Biochemist: How does a minibinder grip a site made largely of loops, where nonpolar proline, isoleucine and valine side chains lie among charged arginines and aspartates? The target is the tRNA methyltransferase TrmO from Synergistota.

Target sequence: MNGYALYPVGFVRSPITRPVPPDDFRGIRSTIEILPEFEEALEGLEGEKHILVLFRFHLSEGFSMKVHPRGDLNRPLRGVFSTCSPDRPNQIGASLVRLSKVKGATLTVEDLDAVDGTPVIDIKPFRGIDRRSKELGTSPGERDS

Starting binder: GKLSEEEFRKFVEKYGPEAKELLDRAKAMFPDEDEKEIEERAKEFFRRMLKRRGIEVDVDELFKQ

The two are predicted to dock like this:
Amino acid sequence: MNGYALYPVGFVRSPITRPVPPDDFRGIRSTIEILPEFEEALEGLEGEKHILVLFRFHLSEGFSMKVHPRGDLNRPLRGVFSTCSPDRPNQIGASLVRLSKVKGATLTVEDLDAVDGTPVIDIKPFRGIDRRSKELGTSPGERDS
Amino acid sequence: GKLSEEEFRKFVEKYGPEAKELLDRAKAMFPDEDEKEIEERAKEFFRRMLKRRGIEVDVDELFKQ
């Protein structure tokens, strides 16, 4: 299988060090420590209320084509792309989070459902996504969240 | 459900150290923040965990030592 190398642009620091259900991260404050070589890429981000954080479930191994949503065996199996399960190809997670502060290479965020040490792959402003979502008549996160 | 006195004591013994560790890590990460706010966020984390397990307790007891 041909592939591309992805590399982290930063790492999560969090009081939460072990996997817990995503809802347990609600209200938890954490930081994203951007690597020095990418600090310039943060210019213009201060002032955004929300950002989309793409990260890798680095503790996840392998993947399944179908999963029980949220790991709940009482829920019927669904195709993994119809869920946010970490048991997915490439193990990429995506979280819409509150951005409370940008200082140097450190972003302070709330609601990031990633444990301490999680590698961050990309950051996007929510503004563009929100505009697109309104145009399509749908809100992010309506399914299985 | 509410726990019996013995069940609650065993619960505090099991999760008290974890609550202390989480709180200590959060304080170290946010030293300029009001410690009461840090503690309240840690308490909310444990409230959600307890609610998921059907346990109704005063989480303040996990943070008293």

Structural biologist: It has to cover nonpolar surface while accommodating the neighbouring charges. All structures and binding effects here are computed, not measured.

Biochemist: The first trial changes the binder by Leu22Ala/Asp24Ser/Met49Asn. What happens?

Structural biologist: In helix 1, Leu22 rests against target Ile16, while binder Asp24 has no steady partner. Met49, in helix 2, grazes the target's Asp24. The predicted loss is large, and no reliable pose emerges. Shortening Leu22 may leave a cavity, though the replacements cannot be separated here.

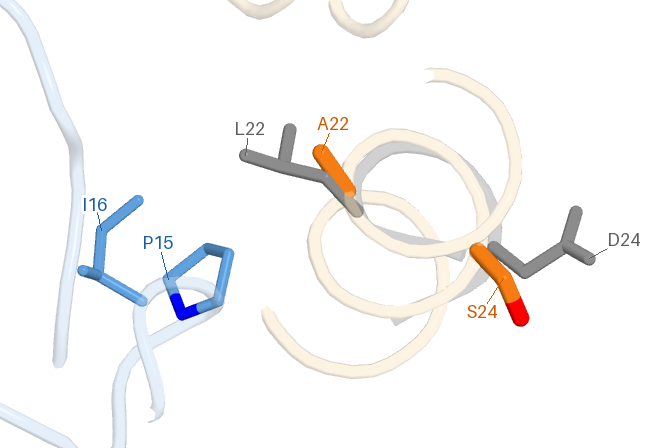
Leu22Ala/Asp24Ser is overlaid on the earlier pose near target Pro15 and Ile16, with old side chains gray, new ones orange and target residues blue. Here and below, any dashes link polar atoms that lie close in one sampled model; some don't hold up in repeat predictions, and the text doesn't count them.

Biochemist: What about Glu33Ser/Phe45Pro/Arg52Trp?

Structural biologist: The binder's loop residue Glu33 forms a salt bridge with target Arg29. In helix 2, Phe45 covers target Ile16, Val20, Asp24 and Ile28, while Arg52 touches target Pro21 and pairs with target Asp24. This variant is predicted to bind far worse and cannot be confidently placed. Proline probably disrupts the helix, and both charges are gone.

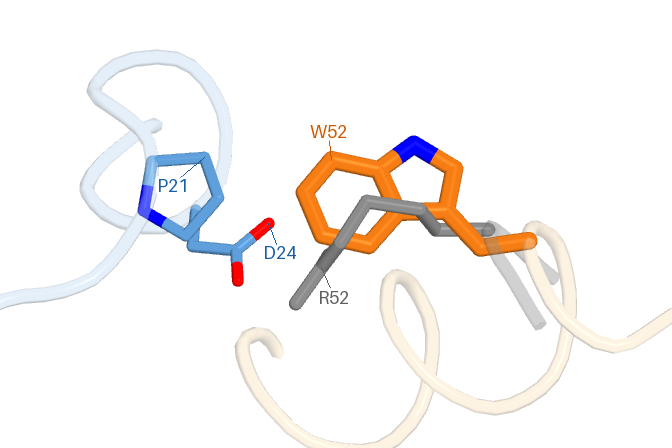
Arg52Trp is overlaid on the earlier pose near target Pro21 and Asp24.

Biochemist: And Ala26Lys/Arg48His/Arg52His?

Structural biologist: Ala26, in helix 1, contacts target Pro15. Arg48 hydrogen-bonds to the backbone of target Asp23 and Arg26, and Arg52 supplies its salt bridge. The predicted effect is strongly negative, with no dependable pose. Histidines may lack the reach, and lysine may crowd the proline.

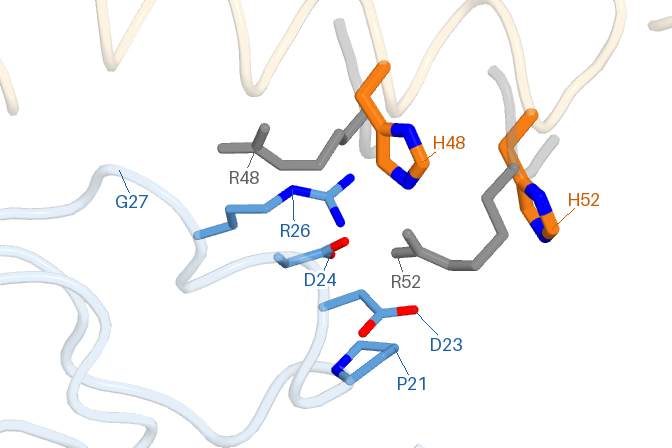
Arg48His/Arg52His is overlaid on the earlier pose near target Asp23, Asp24 and Arg26.

Biochemist: What does Gly16Ser/Glu61Ala do?

Structural biologist: These residues, in helices 1 and 3, make no lasting target contact. Predicted binding is about the same, and neither replacement engages the target. The starting design remains the current lead.

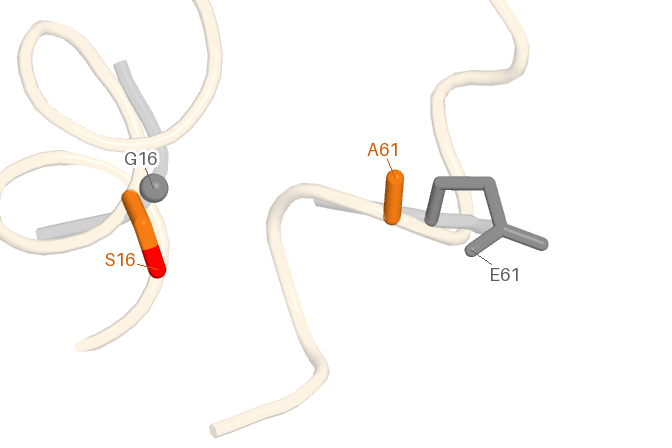
Gly16Ser/Glu61Ala is shown with no target residue close enough to draw.

Biochemist: How about Leu22Ala/Glu44Gln?

Structural biologist: Leu22 touches target Ile16, whereas Glu44, in helix 2, has no regular partner. There is a large predicted loss and no convincing pose. Leu22Ala, shared with the first trial, is the likelier cause in this background.

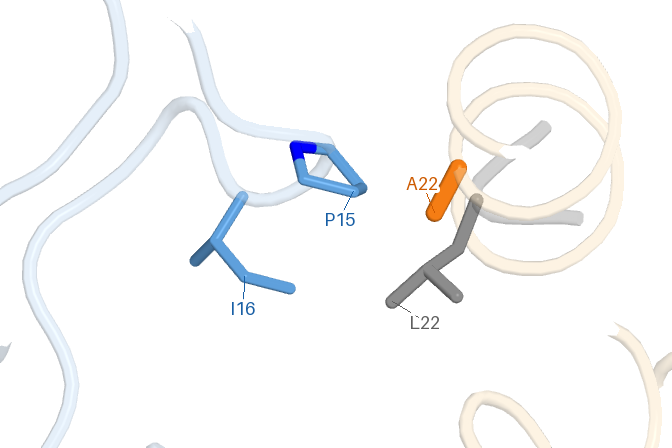
Leu22Ala appears beside target Pro15 and Ile16.

Biochemist: And Leu22Ala/Ala42Ile/Arg53Gln?

Structural biologist: Leu22 again starts against target Ile16, while Ala42 and Arg53, in helix 2, lack steady contacts. This design is predicted to bind better and becomes the current lead. Ile42 lies against target Pro15, Ala22 brushes that proline, and Gln53 grazes target Arg18. Binder Met29 also gains target Ser30, and Arg48 bonds to the backbone of target Asp24. Isoleucine may restore bulk removed at position 22, although no variant isolates it.

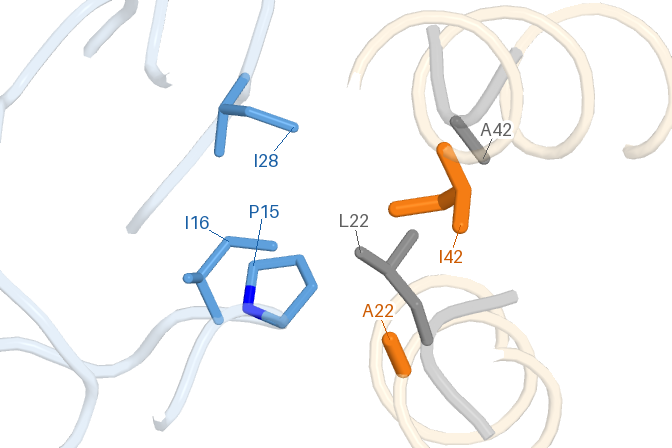
Leu22Ala/Ala42Ile appears with target Pro15, Ile16 and Ile28.

Biochemist: From there, what does Glu18Tyr/Met29Val/Arg48Lys do?

Structural biologist: In helix 1, Glu18 pairs with target Arg18, and Met29 spans target Arg13, Ser14, Pro15 and Ser30. Arg48 holds the target backbone. The predicted loss is large, leaving the pose unresolved. Tyrosine removes a charge, valine is probably too short, and lysine may not reproduce arginine's hydrogen bonds.

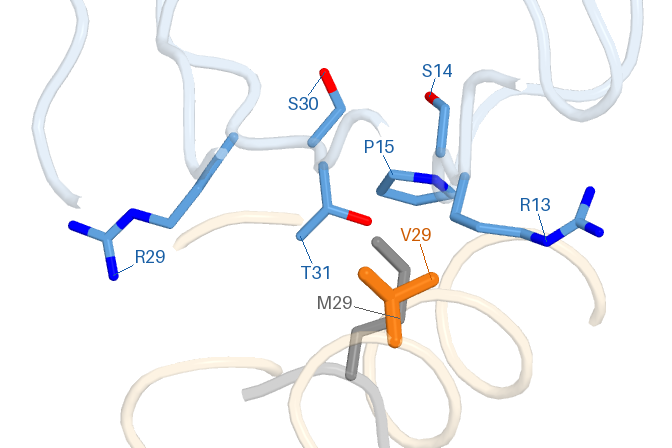
Met29Val appears with target Arg13, Ser14, Pro15 and Ser30.

Biochemist: What about Glu5Pro/Tyr15Met?

Structural biologist: Both sit in helix 1, where Glu5 has no steady target contact and Tyr15 only skims target Arg18. Predicted binding is essentially unchanged, so neither replacement is kept. Met15 skims the same arginine, and proline may be tolerated because it is near the helix's start.

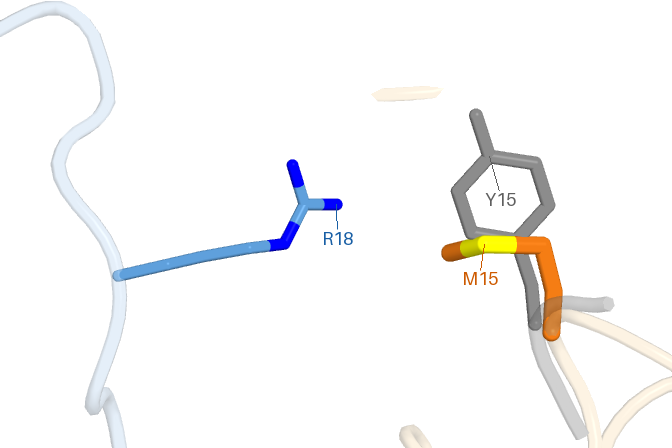
Tyr15Met appears beside target Arg18.

Biochemist: And Met29Lys/Arg48Lys?

Structural biologist: Met29 covers the patch around target Pro15, and Arg48 bonds to the backbone of target Asp24 and Arg26. The variant is predicted to bind much worse, without a trustworthy pose. Lys29 could be repelled by target Arg13, while Lys48 lacks the broad guanidinium group suited to bridging carbonyls.

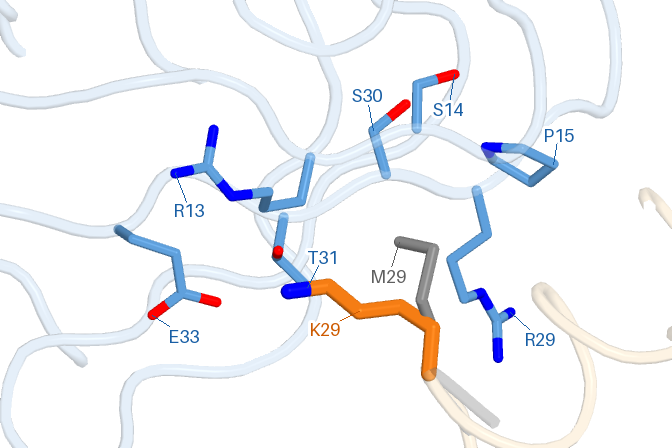
Met29Lys is overlaid on the earlier pose near target Arg13, Pro15 and Ser30.

Biochemist: How does Ala22Phe/Phe45Glu fare?

Structural biologist: Ala22 just reaches target Pro15, while Phe45 occupies the patch around target Ile16, Val20 and Ile28. The predicted effect is sharply negative, and placement is uncertain. Glutamate would put charge on nonpolar surface beside target Asp24, and Phe22 may be too bulky.

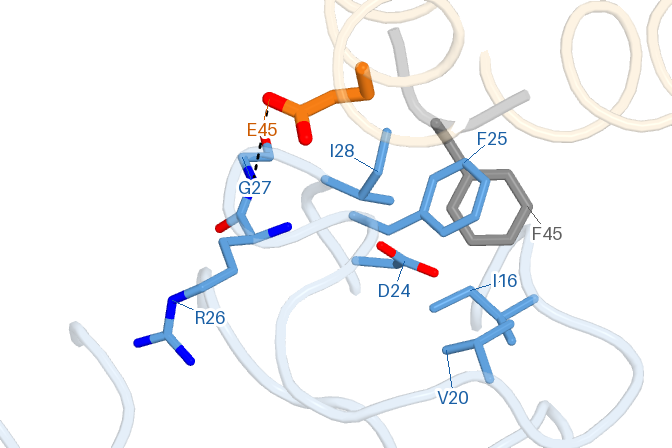
Phe45Glu appears among target Ile16, Val20, Asp24 and Ile28.

Biochemist: What about Ala26Met/Glu33Gln/Gln53Trp?

Structural biologist: Ala26 meets target Pro15, binder Glu33 pairs with target Arg29, and Gln53 brushes target Arg18. A large predicted loss follows, with no reliable arrangement. Crowding by the larger side chains or losing the salt bridge could each contribute.

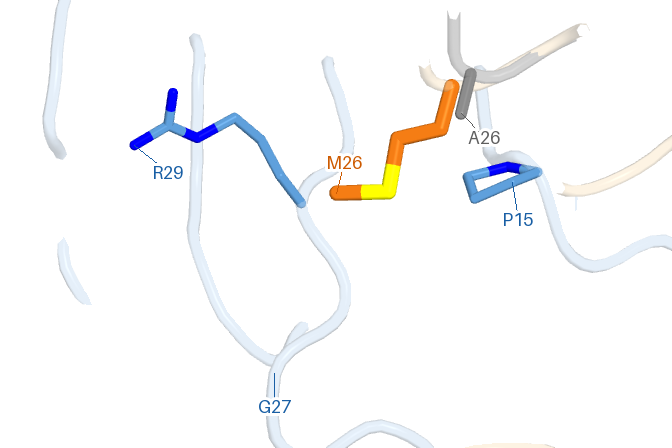
Ala26Met appears with target Pro15, Gly27 and Arg29.

Biochemist: And Arg25Trp/Glu33Val/Arg48Lys?

Structural biologist: Arg25, in helix 1, lies against target Pro15 and bonds to its backbone. Binder Glu33 and Arg48 hold target Arg29 and the target backbone, respectively. This is predicted to bind far worse, with no settled pose, perhaps because these polar links all suffer. Every trial containing Arg48Lys gives a large predicted loss, but none tests it alone.

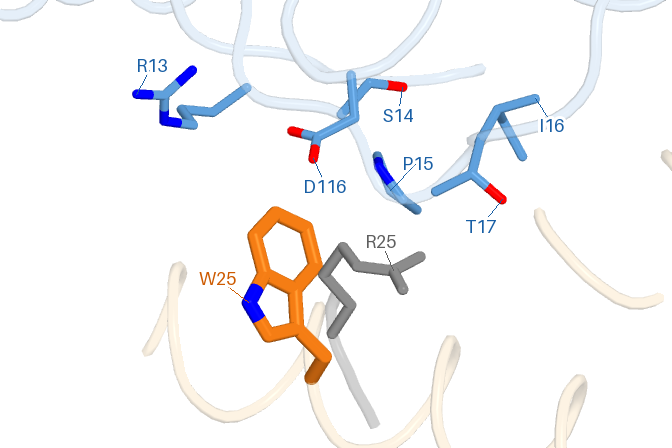
Arg25Trp is overlaid on the earlier pose near target Pro15, Ile16 and Thr17.

Biochemist: What does Glu18Asp/Met29Glu do?

Structural biologist: Glu18 both rests on target Arg18 and pairs with its charge, and Met29 spans target Arg13 to Pro15, plus Ser30. The predicted loss is large. Asp18 keeps the salt bridge but loses the packing. Glu29 gains a salt bridge to target Arg13 and a hydrogen bond to target Thr31, yet leaves target Ser14, Pro15 and Ser30 and approaches the target's own Glu33. The new polar bonds apparently cannot offset lost packing and charge repulsion.

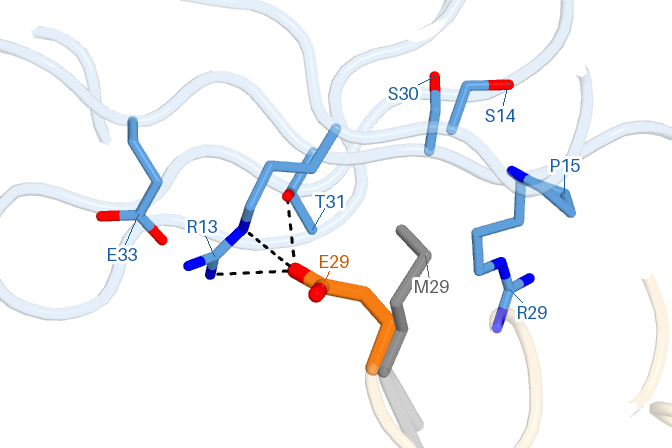
Met29Glu appears with target Arg13, Pro15, Thr31 and Glu33.

Biochemist: How about Asp24Ser/Met49Asn?

Structural biologist: Binder Asp24 still has no steady partner, while Met49 now lies against target Arg18 and Val20. There is a predicted gain, making this the current lead. Ser24 stays out of contact, but Asn49 hydrogen-bonds to target Arg18 and Asp24. Its amide can both accept and donate, making it the likelier contributor. The same pair accompanied Leu22Ala in the first trial, so a combination's predicted loss need not condemn each member.

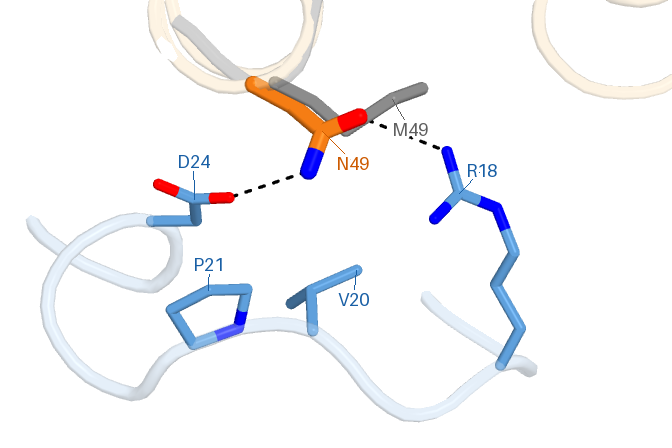
Met49Asn appears with target Arg18, Val20, Pro21 and Asp24.

Biochemist: And Glu18Asp/Phe30His/Glu33Tyr?

Structural biologist: Glu18 pairs with target Arg18. In the binder's loop, Phe30 covers target Arg29, Ser30 and Thr31, and Glu33 pairs with that arginine. The predicted effect is strongly negative. His30 bonds to the backbone of target Arg29 but leaves its neighbours, and Tyr33 touches it without a salt bridge. Asp18 retains its ion pair, while Asn49 loses its bond to target Arg18. Reduced strand coverage and lost polar links probably add up.

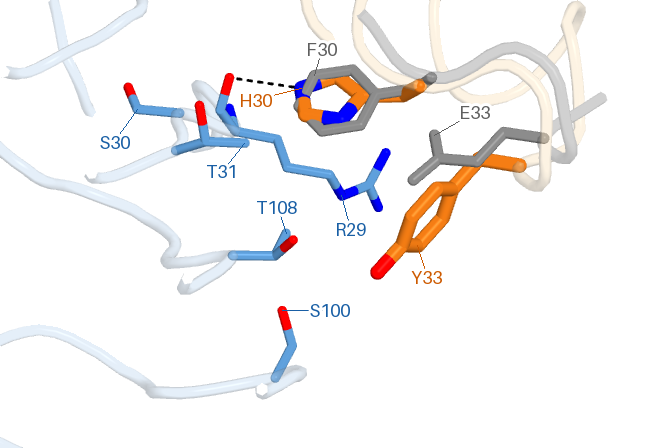
Phe30His/Glu33Tyr appears with target Arg29, Ser30 and Thr31.

Biochemist: What about Phe30Asn/Ile42Tyr/Asn49Met?

Structural biologist: Phe30 covers that strand, Ile42 meets target Pro15, and Asn49 links target Arg18 and Asp24. The variant is predicted to bind much worse and has no dependable pose. Tyrosine may overfill its space, while the other replacements remove a ring and a hydrogen-bonding amide.

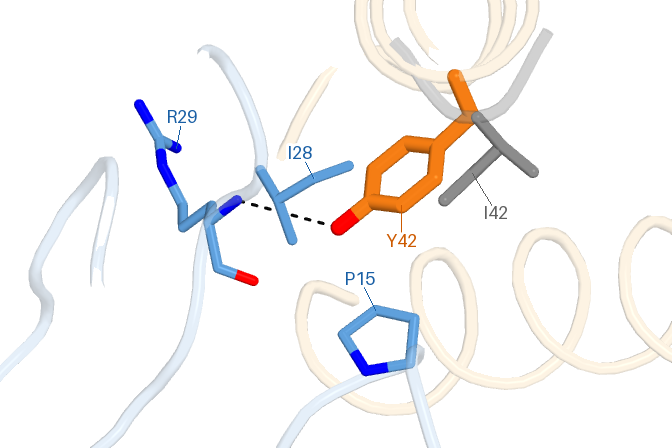
Ile42Tyr appears with target Pro15, Ile28 and Arg29.

Biochemist: And Ala26Asp/Phe30Tyr?

Structural biologist: Ala26 touches target Pro15, and Phe30 lies along target Arg29 to Thr31. The result is a predicted loss, so the current lead stands. Asp26 still touches the proline, but binder Arg25 and Met29 stop packing against it, and Tyr30 loses target Ser30. Aspartate may unsettle this nonpolar cluster, though tyrosine could also contribute.

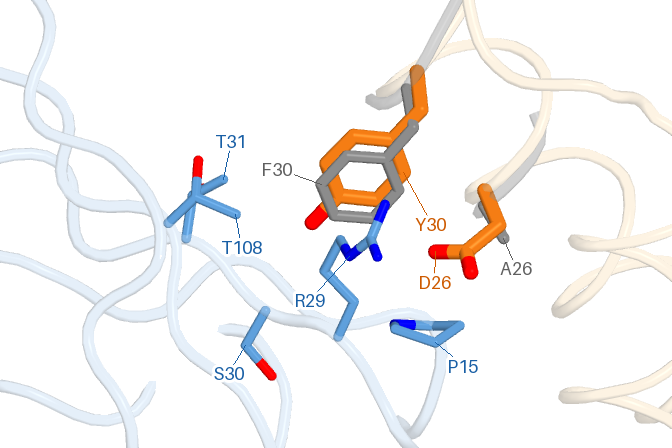
Ala26Asp/Phe30Tyr appears with target Pro15, Arg29, Ser30 and Thr31.

Biochemist: Which design is best overall?

Structural biologist: The one carrying Leu22Ala/Asp24Ser/Ala42Ile/Met49Asn/Arg53Gln. It is predicted to bind far better than the start, with moderate confidence in the modelled interface.

Final binder: GKLSEEEFRKFVEKYGPEAKEALSRAKAMFPDEDEKEIEERIKEFFRRNLKRQGIEVDVDELFKQ

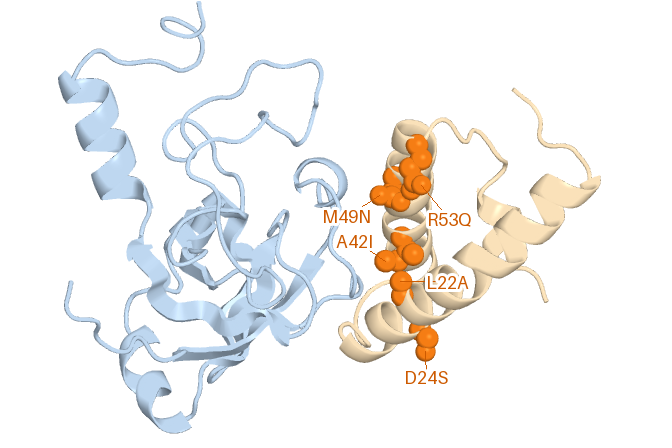
The whole final complex shows the target in pale blue and the binder in pale orange, with side chains that differ from the start as orange spheres.

Biochemist: So what does this target want from a binder?

Structural biologist: The predictions favor closely fitted nonpolar packing. Target Pro15 is enclosed by the binder's small Ala22 and Ala26, branched Ile42, flexible Met29 and long Arg25. Aromatic Phe45 covers target Ile16, Val20 and Ile28, while Phe30 covers the target strand at Arg29 to Thr31.

Around that packing, they favor matched polar groups: acidic Glu18 and Glu33 facing target Arg18 and Arg29, basic Arg52 facing target Asp24, Arg48 reaching the target backbone, and Asn49 between target Arg18 and Asp24.

They disfavor shrinking binder position 22 without added bulk nearby, large or charged residues at 26, short or charged ones at 29, polar ones at 30, proline or charge at 45, and giving up the polar links. Because every trial combines replacements, these preferences for individual positions remain inferences.